Side-chain swaps in a minibinder against YbgC

The target is the acyl-CoA thioester hydrolase YbgC from the PVC group.

Target sequence: MSEPKRITLAYRVPYADTDQMHVVYYANYLTLFERGRNELMRACGITYRELEAGGHALPVLEAHVQYHAPATYDDLLEIVAWCDSFKGVRLKIACEVRRDGRLLAEGYTVHAHVDSRTLRPVRPAAAFLAALGCLAGPAAEPPP

Starting binder sequence: GPPPALEVEAELWDGKTVIVKSNSAEKAVEEFVKEAGRNGKELAIRVKGNYSLFRQFHELLLKQ

Predicted starting complex, target first:
């Protein structure tokens, strides 16, 4: 069965990420998602630097975070990211934040593939299309 | 068409829903923090907007 490429990034929570209640401030989860997304894309041959050098960008249009339990100072988190979908010029990256396998938060970001100067949607270049194949994972051959 | 204005929707632990719509990231952060109160009370947050407004909102929120 074909599964999307998944990346798991370890992250130790510093004091700087926590609020007065000693829990990770909710806006920092978007930064954690960014960390996971960046590593996922790098594993598939897409860095933001290379995308920009080619005249393109993947700006974020939407983010969603659902919280289940808090993360606290010195927790060792597992940031998991994978490509949920790519439709037209829109890329949706799903993310989970876990501690010892327990789900603490989950969500996604939605990006548009655009010309970096005009910010208008444009067709992906061949290099980006190849990376999308890596993100989605190889399709499993159907039995028949 | 152009992307919609910045829209933030949050569900809080006490059952309150906060919705902020603005063309200004600064005003959106101000109103969101005023309505939501202390951080750490959210069950869920959704933020939608054009590229510039989304990044501005996120950066300003991190400074709260």
């Amino acid at each position: 069965m074909s599964e999307p490429k998944r990346i798991t990034l370890a992250y130790r929570v510093p004091y700087a990420d926590t609020d007065q209640m000693h829990v990770v401030y909710y806006a920092n989860y978007l930064t954690l998602f960014e960390r996971g997304r960046n590593e996922l894309m790098r594993a598939c041959g897409i860095t933001y630097r290379e995308l920009e050098a080619g005249g393109h960008a993947l700006p974020v249009l939407e983010a969603h975070v659902q919280y289940h339990a808090p993360a606290t100072y010195d927790d060792l988190l597992e940031i998991v990211a994978w490509c949920d979908s790519f439709k037209g010029v829109r890329l949706k990256i799903a993310c989970e934040v876990r501690r010892d396998g327990r789900l603490l938060a989950e969500g996604y970001t939605v990006h548009a593939h655009v010309d970096s100067r005009t910010l208008r949607p444009v067709r992906p270049a061949a290099a980006f299309l190849a990376a999308l194949g890596c993100l989605a994972g190889p399709a499993a051959e159907p039995p028949p | 068409g152009p992307p919609p204005a910045l829209e933030v929707e949050a569900e809080l632990w006490d059952g309150k829903t906060v919705i902020v719509k603005s063309n200004s990231a600064e005003k959106a952060v101000e109103e969101f923090v005023k309505e939501a109160g202390r951080n750490g009370k959210e069950l869920a947050i959704r933020v939608k907007g054009n590229y510039s407004l989304f990044r501005q909102f996120h950066e300003l929120l991190l400074k709260q």

All structures and binding outcomes here are computed predictions, not measurements.

1. What happens when the starting binder, our first parent, takes the swaps L43->F/L61->H? Prediction: computed binding goes down sharply. In the parent, strand residue L43 makes backbone hydrogen bonds to target Q66 and Y67, while L61, on the second helix, rests against target Y26 and A27. The mutant cannot be placed reliably. Extra bulk at 43 or polarity at 61 could be responsible.

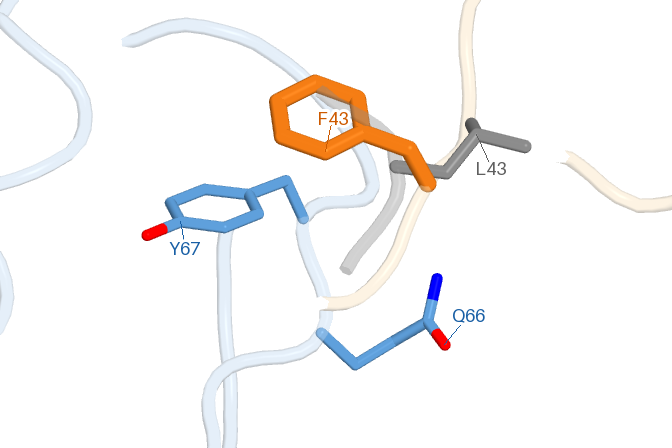
The L43->F swap beside target Q66 and Y67, with the old side chain gray, the new one orange and target residues blue. These views use one predicted model apiece and draw its polar contacts as dashes; some don't hold up in repeat predictions, and the text doesn't count them.

2. How does the binder's third strand respond to I45->Q/V47->M? Prediction: predicted affinity is far lower. The parent's I45 and V47 pair with the backbone of target V65 and A63, and I45 also touches target Y26 and Y67. No dependable complex emerges. Both swaps remove beta-branched side chains, which generally favor strands, but their effects cannot be separated.

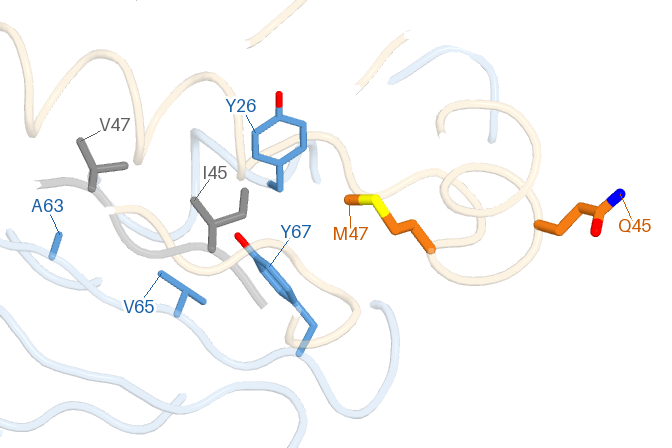
I45->Q/V47->M laid onto the parent's pose, with target Y26, A63, V65 and Y67.

3. What about F54->S, on the binder's second helix? Prediction: predicted binding is greatly reduced. The phenylalanine lies against target V60 and A63, and with serine the binder has no clear placement. A small hydroxyl side chain probably cannot cover this nonpolar patch.

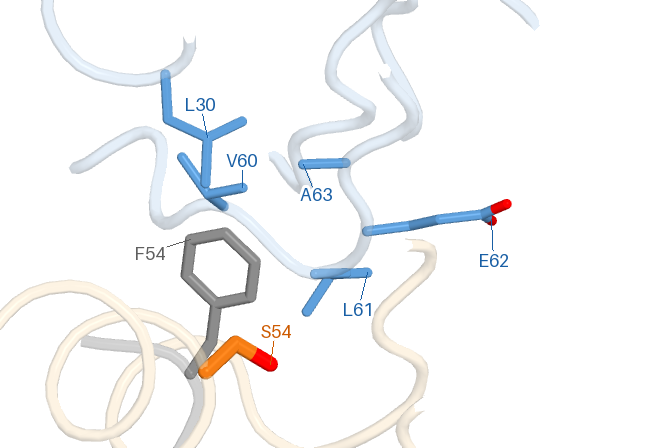
F54->S overlaid on the parent's pose, near target L30, V60, L61, E62 and A63.

4. What does R38->T do in a binder loop? Prediction: computed binding goes far down. The arginine has no consistent partner on the target, yet the threonine mutant lacks a reliable pose. The contacts do not explain this result.

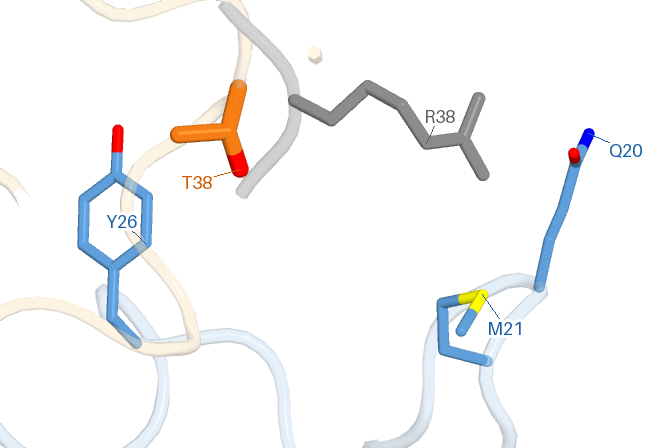
R38->T placed on the parent's pose, with target Q20, M21 and Y26.

5. Back on the binder's strand, how does R46->K fare? Prediction: modelled affinity is much lower. The arginine forms a salt bridge with target E62, leans on target H64 and hydrogen-bonds to target Y108. Lysine yields no trustworthy complex, suggesting that positive charge alone is not enough here.

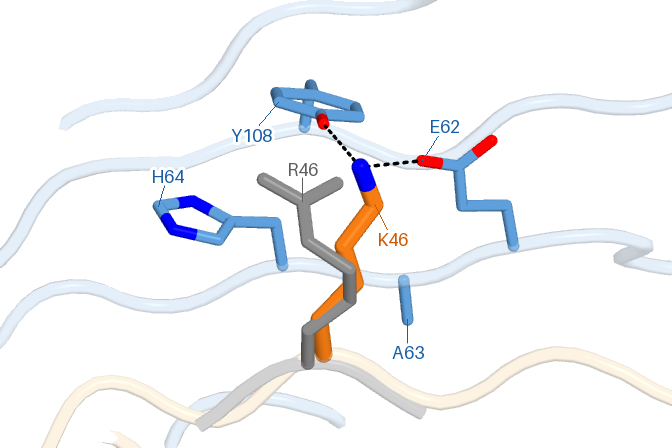
R46->K with target E62, A63, H64 and Y108.

6. What follows from F32->L/V33->I in the binder's first helix? Prediction: predicted binding is improved, and this mutant becomes the parent. Binder F32 sat against target Y26, which the leucine only grazes, and position 33 has no lasting target contact before or after. The contacts offer no explanation, and neither swap can take the credit alone.

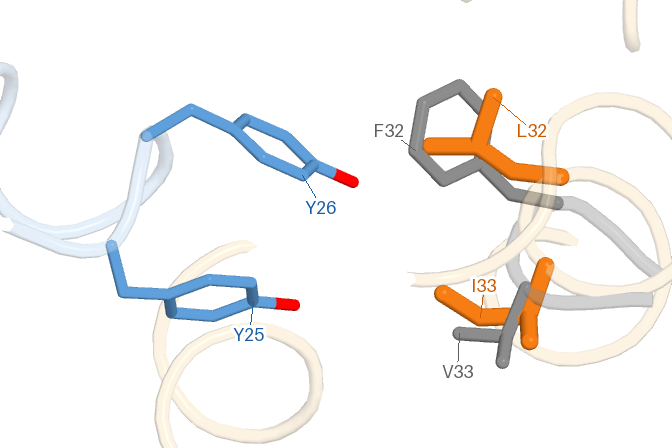
F32->L/V33->I with target Y25 and Y26.

7. Where does R46->H take this parent? Prediction: computed binding goes up, and the swap is carried forward. Histidine gives up the salt bridge to target E62 and the hydrogen bond to target Y108. Instead it hydrogen-bonds to E62 and nestles against both that residue and target H64. A compact, flat, polar group may fit this strand surface more closely.

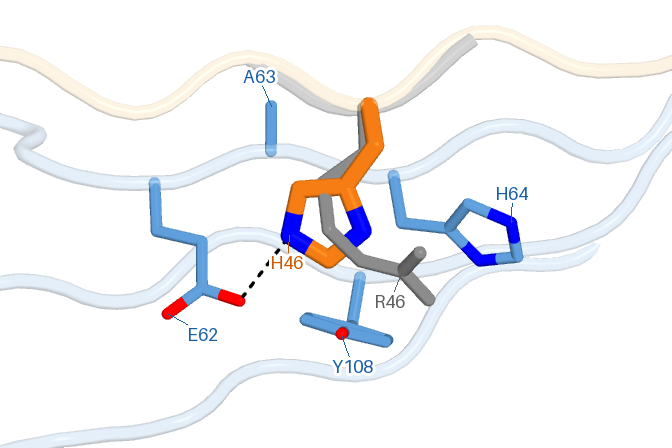
R46->H among target E62, A63, H64 and Y108.

8. What if the binder takes F54->N? Prediction: predicted affinity is far lower. In this parent the ring touches target V60, E62 and A63, whereas the asparagine mutant finds no convincing pose. As with serine, losing a large hydrophobic surface is the likely cause.

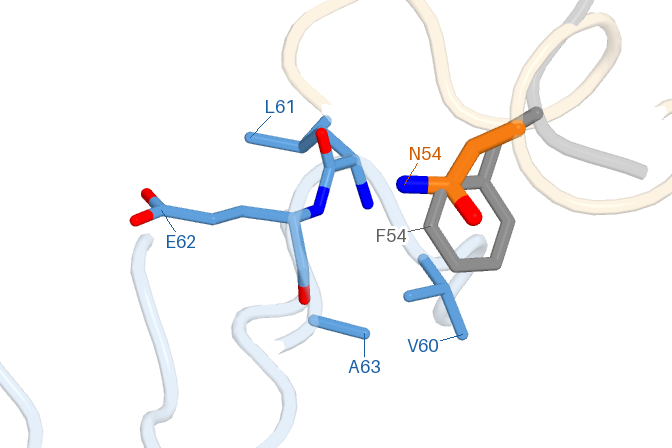
F54->N superposed on the parent's pose, beside target V60, L61, E62 and A63.

9. How do K48->L/L62->F act together? Prediction: predicted binding is strongly reduced. The parent's strand residue K48 lies along target E62, and its helix residue L62 meets target A27 and N28. The mutant's placement is uncertain. Removing a positive charge near the glutamate may hurt, as may crowding at the helix.

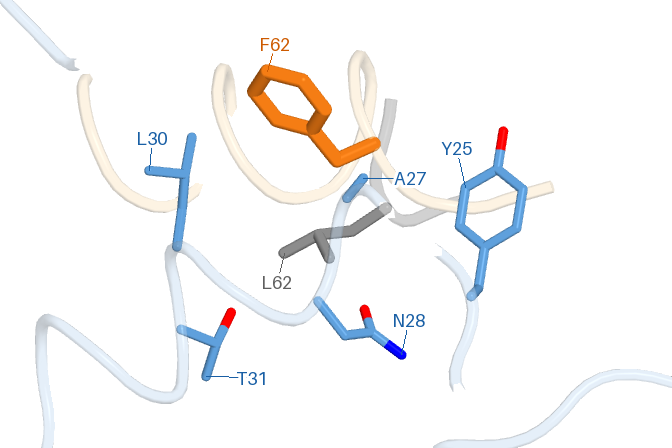
L62->F with target Y25, A27, N28, L30 and T31.

10. What is the effect of A44->T on the binder's strand? Prediction: predicted binding is essentially unchanged, and the parent stays. Either side chain touches target Q66. Elsewhere, binder G37 and H46 gain hydrogen bonds to target Y26 and H64, respectively, and binder R38 reaches target Y25, while binder L61 loses touch with target Y26. These changes may roughly cancel.

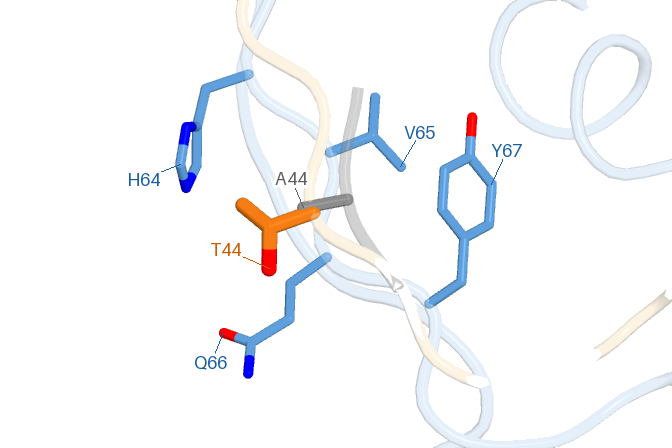
A44->T alongside target H64, V65, Q66 and Y67.

11. What does the same strand make of E42->W/I45->W? Prediction: computed binding goes down steeply. Both parent residues sit against target Y26 and Y67, and no reliable arrangement is found with the tryptophans. Two large rings may overfill this space, although either alone could be the problem.

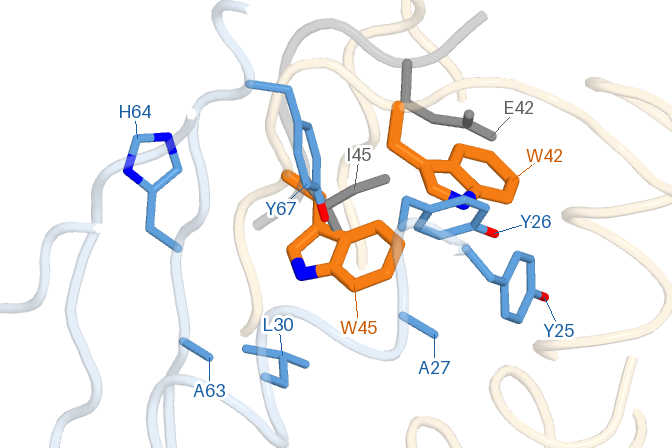
E42->W/I45->W laid onto the parent's pose, with target residues including Y26, H64 and Y67.

12. How does H46->Q compare with the parent? Prediction: predicted affinity is much lower. Glutamine still touches target H64 and gains a hydrogen bond to target Y108, but it loses target E62. Binder H58 also drops its hydrogen bond to the backbone of target A27. Since arginine and histidine both engage E62, that partner seems to matter more than Y108.

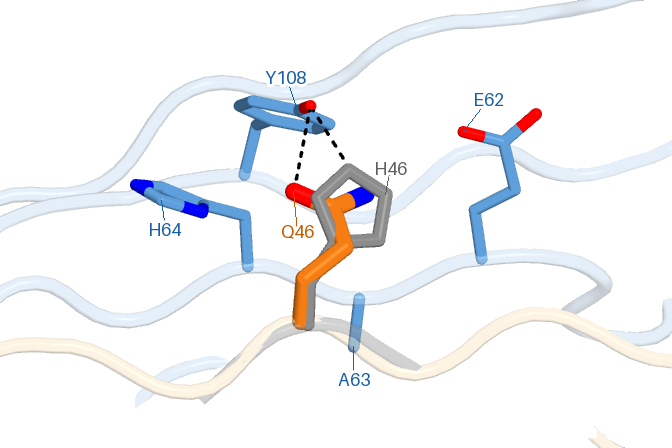
H46->Q near target E62, A63, H64 and Y108.

13. What comes of G40->V, in the loop before the binder's third strand? Prediction: predicted binding is greatly improved, making this the new parent. Glycine had no stable target contact, whereas valine settles against target Y26 and Y67. The pose shifts, and the strand pairing slides by two residues, so binder K41 replaces L43 opposite target Y67. Binder W13 now meets target Y67 and H68, and binder R38 meets target Y25. In exchange, binder A44 leaves target Q66 and binder I45 leaves target Y26. The gain plausibly reflects both valine's nonpolar contact with the tyrosines and the wider rearrangement.

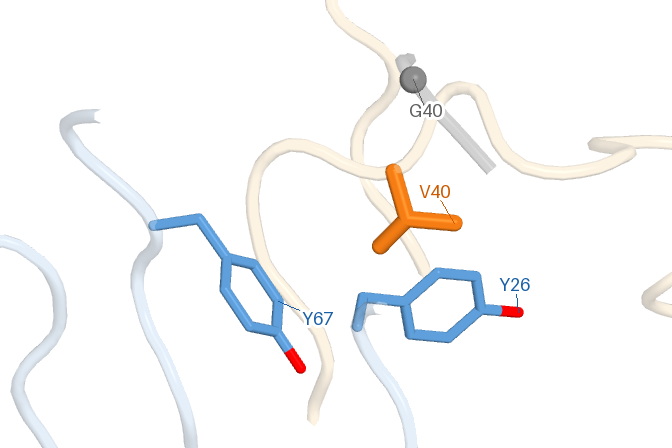
G40->V with target Y26 and Y67, the old binder laid onto the new pose.

14. Near the binder's C terminus, what do L62->F/Q64->Y bring? Prediction: computed binding goes down. Phenylalanine keeps leucine's contact with target N28 but loses target A27, while position 64 only brushes target Y25 in either form. A poorer fit at 62 is plausible, though that swap is never tested alone.

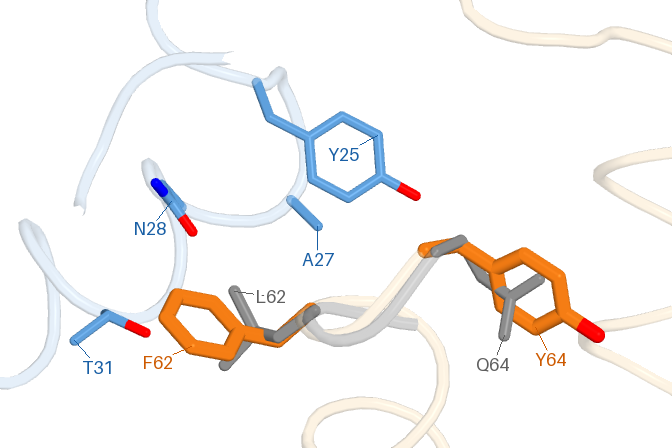
L62->F/Q64->Y beside target Y25, A27, N28 and T31.

15. And E42->Q, on the binder's strand? Prediction: modelled affinity is about the same, so the parent is kept. In the shifted pose, the glutamate hydrogen-bonds to target H64 and touches both it and target Q66. Glutamine retains only Q66, which suggests that the charge and the H64 contact add little.

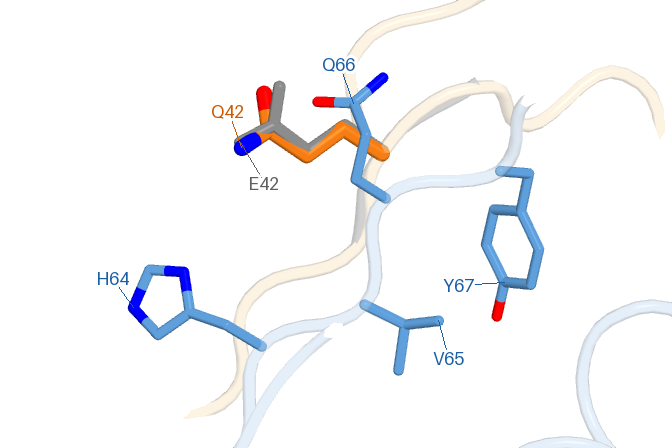
E42->Q with target H64, V65, Q66 and Y67.

16. What results from R38->W/Q64->D, in the binder's loop and tail? Prediction: predicted binding is reduced. Tryptophan lies against target Y25 as arginine did, and aspartate, like glutamine, hardly reaches that ring. Such similar contacts leave the loss unexplained, although both swaps make the binder more negative.

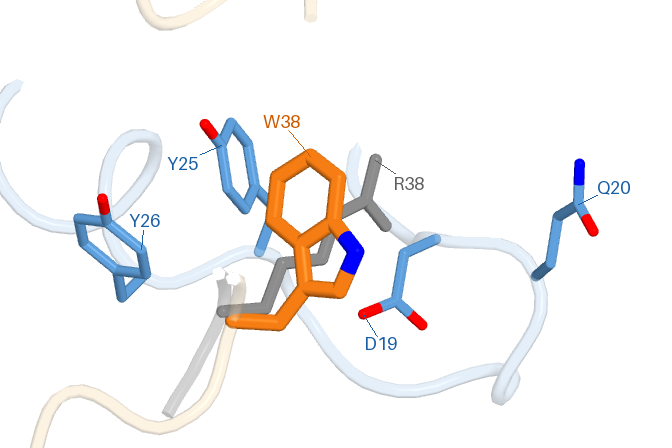
R38->W near target D19, Q20, Y25 and Y26.

The best design overall is mutant 13, which carries F32->L/V33->I/G40->V/R46->H and has far higher predicted affinity than the start.

Final binder sequence: GPPPALEVEAELWDGKTVIVKSNSAEKAVEELIKEAGRNVKELAIHVKGNYSLFRQFHELLLKQ

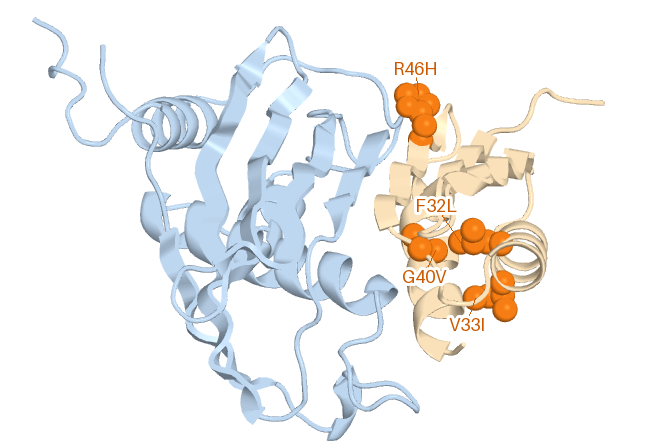
The whole final complex, with the target pale blue, the binder pale orange and side chains that differ from the start as orange spheres.

So what does this target want from a binder? The predictions favor a strand that pairs with the target's own, with binder K41, L43, I45 and V47 bonding to the backbone of target Y67, V65, A63 and L61. Beside it, they favor a compact hydrophobic residue at binder position 40, against target Y26 and Y67. Histidine is the best residue tried at binder position 46, though that comparison precedes the shift in pose.

The binder's second helix supplies much of the remaining modelled interface. Its aromatic F54 covers target L30, V60 and A63, and its Y51 covers target P59, L61, V114 and L119. Its leucines at 61 and 62 lie along target Y26 to N28. Among its polar residues, R55 forms a salt bridge with target E34, and H58 hydrogen-bonds to target A27 and T31.

The predictions disfavor small polar residues at binder position 54, lysine or glutamine at 46, and threonine at 38. They also argue against larger aromatic residues at 42, 43, 45 and 62, with less certainty, because those appear only in paired swaps.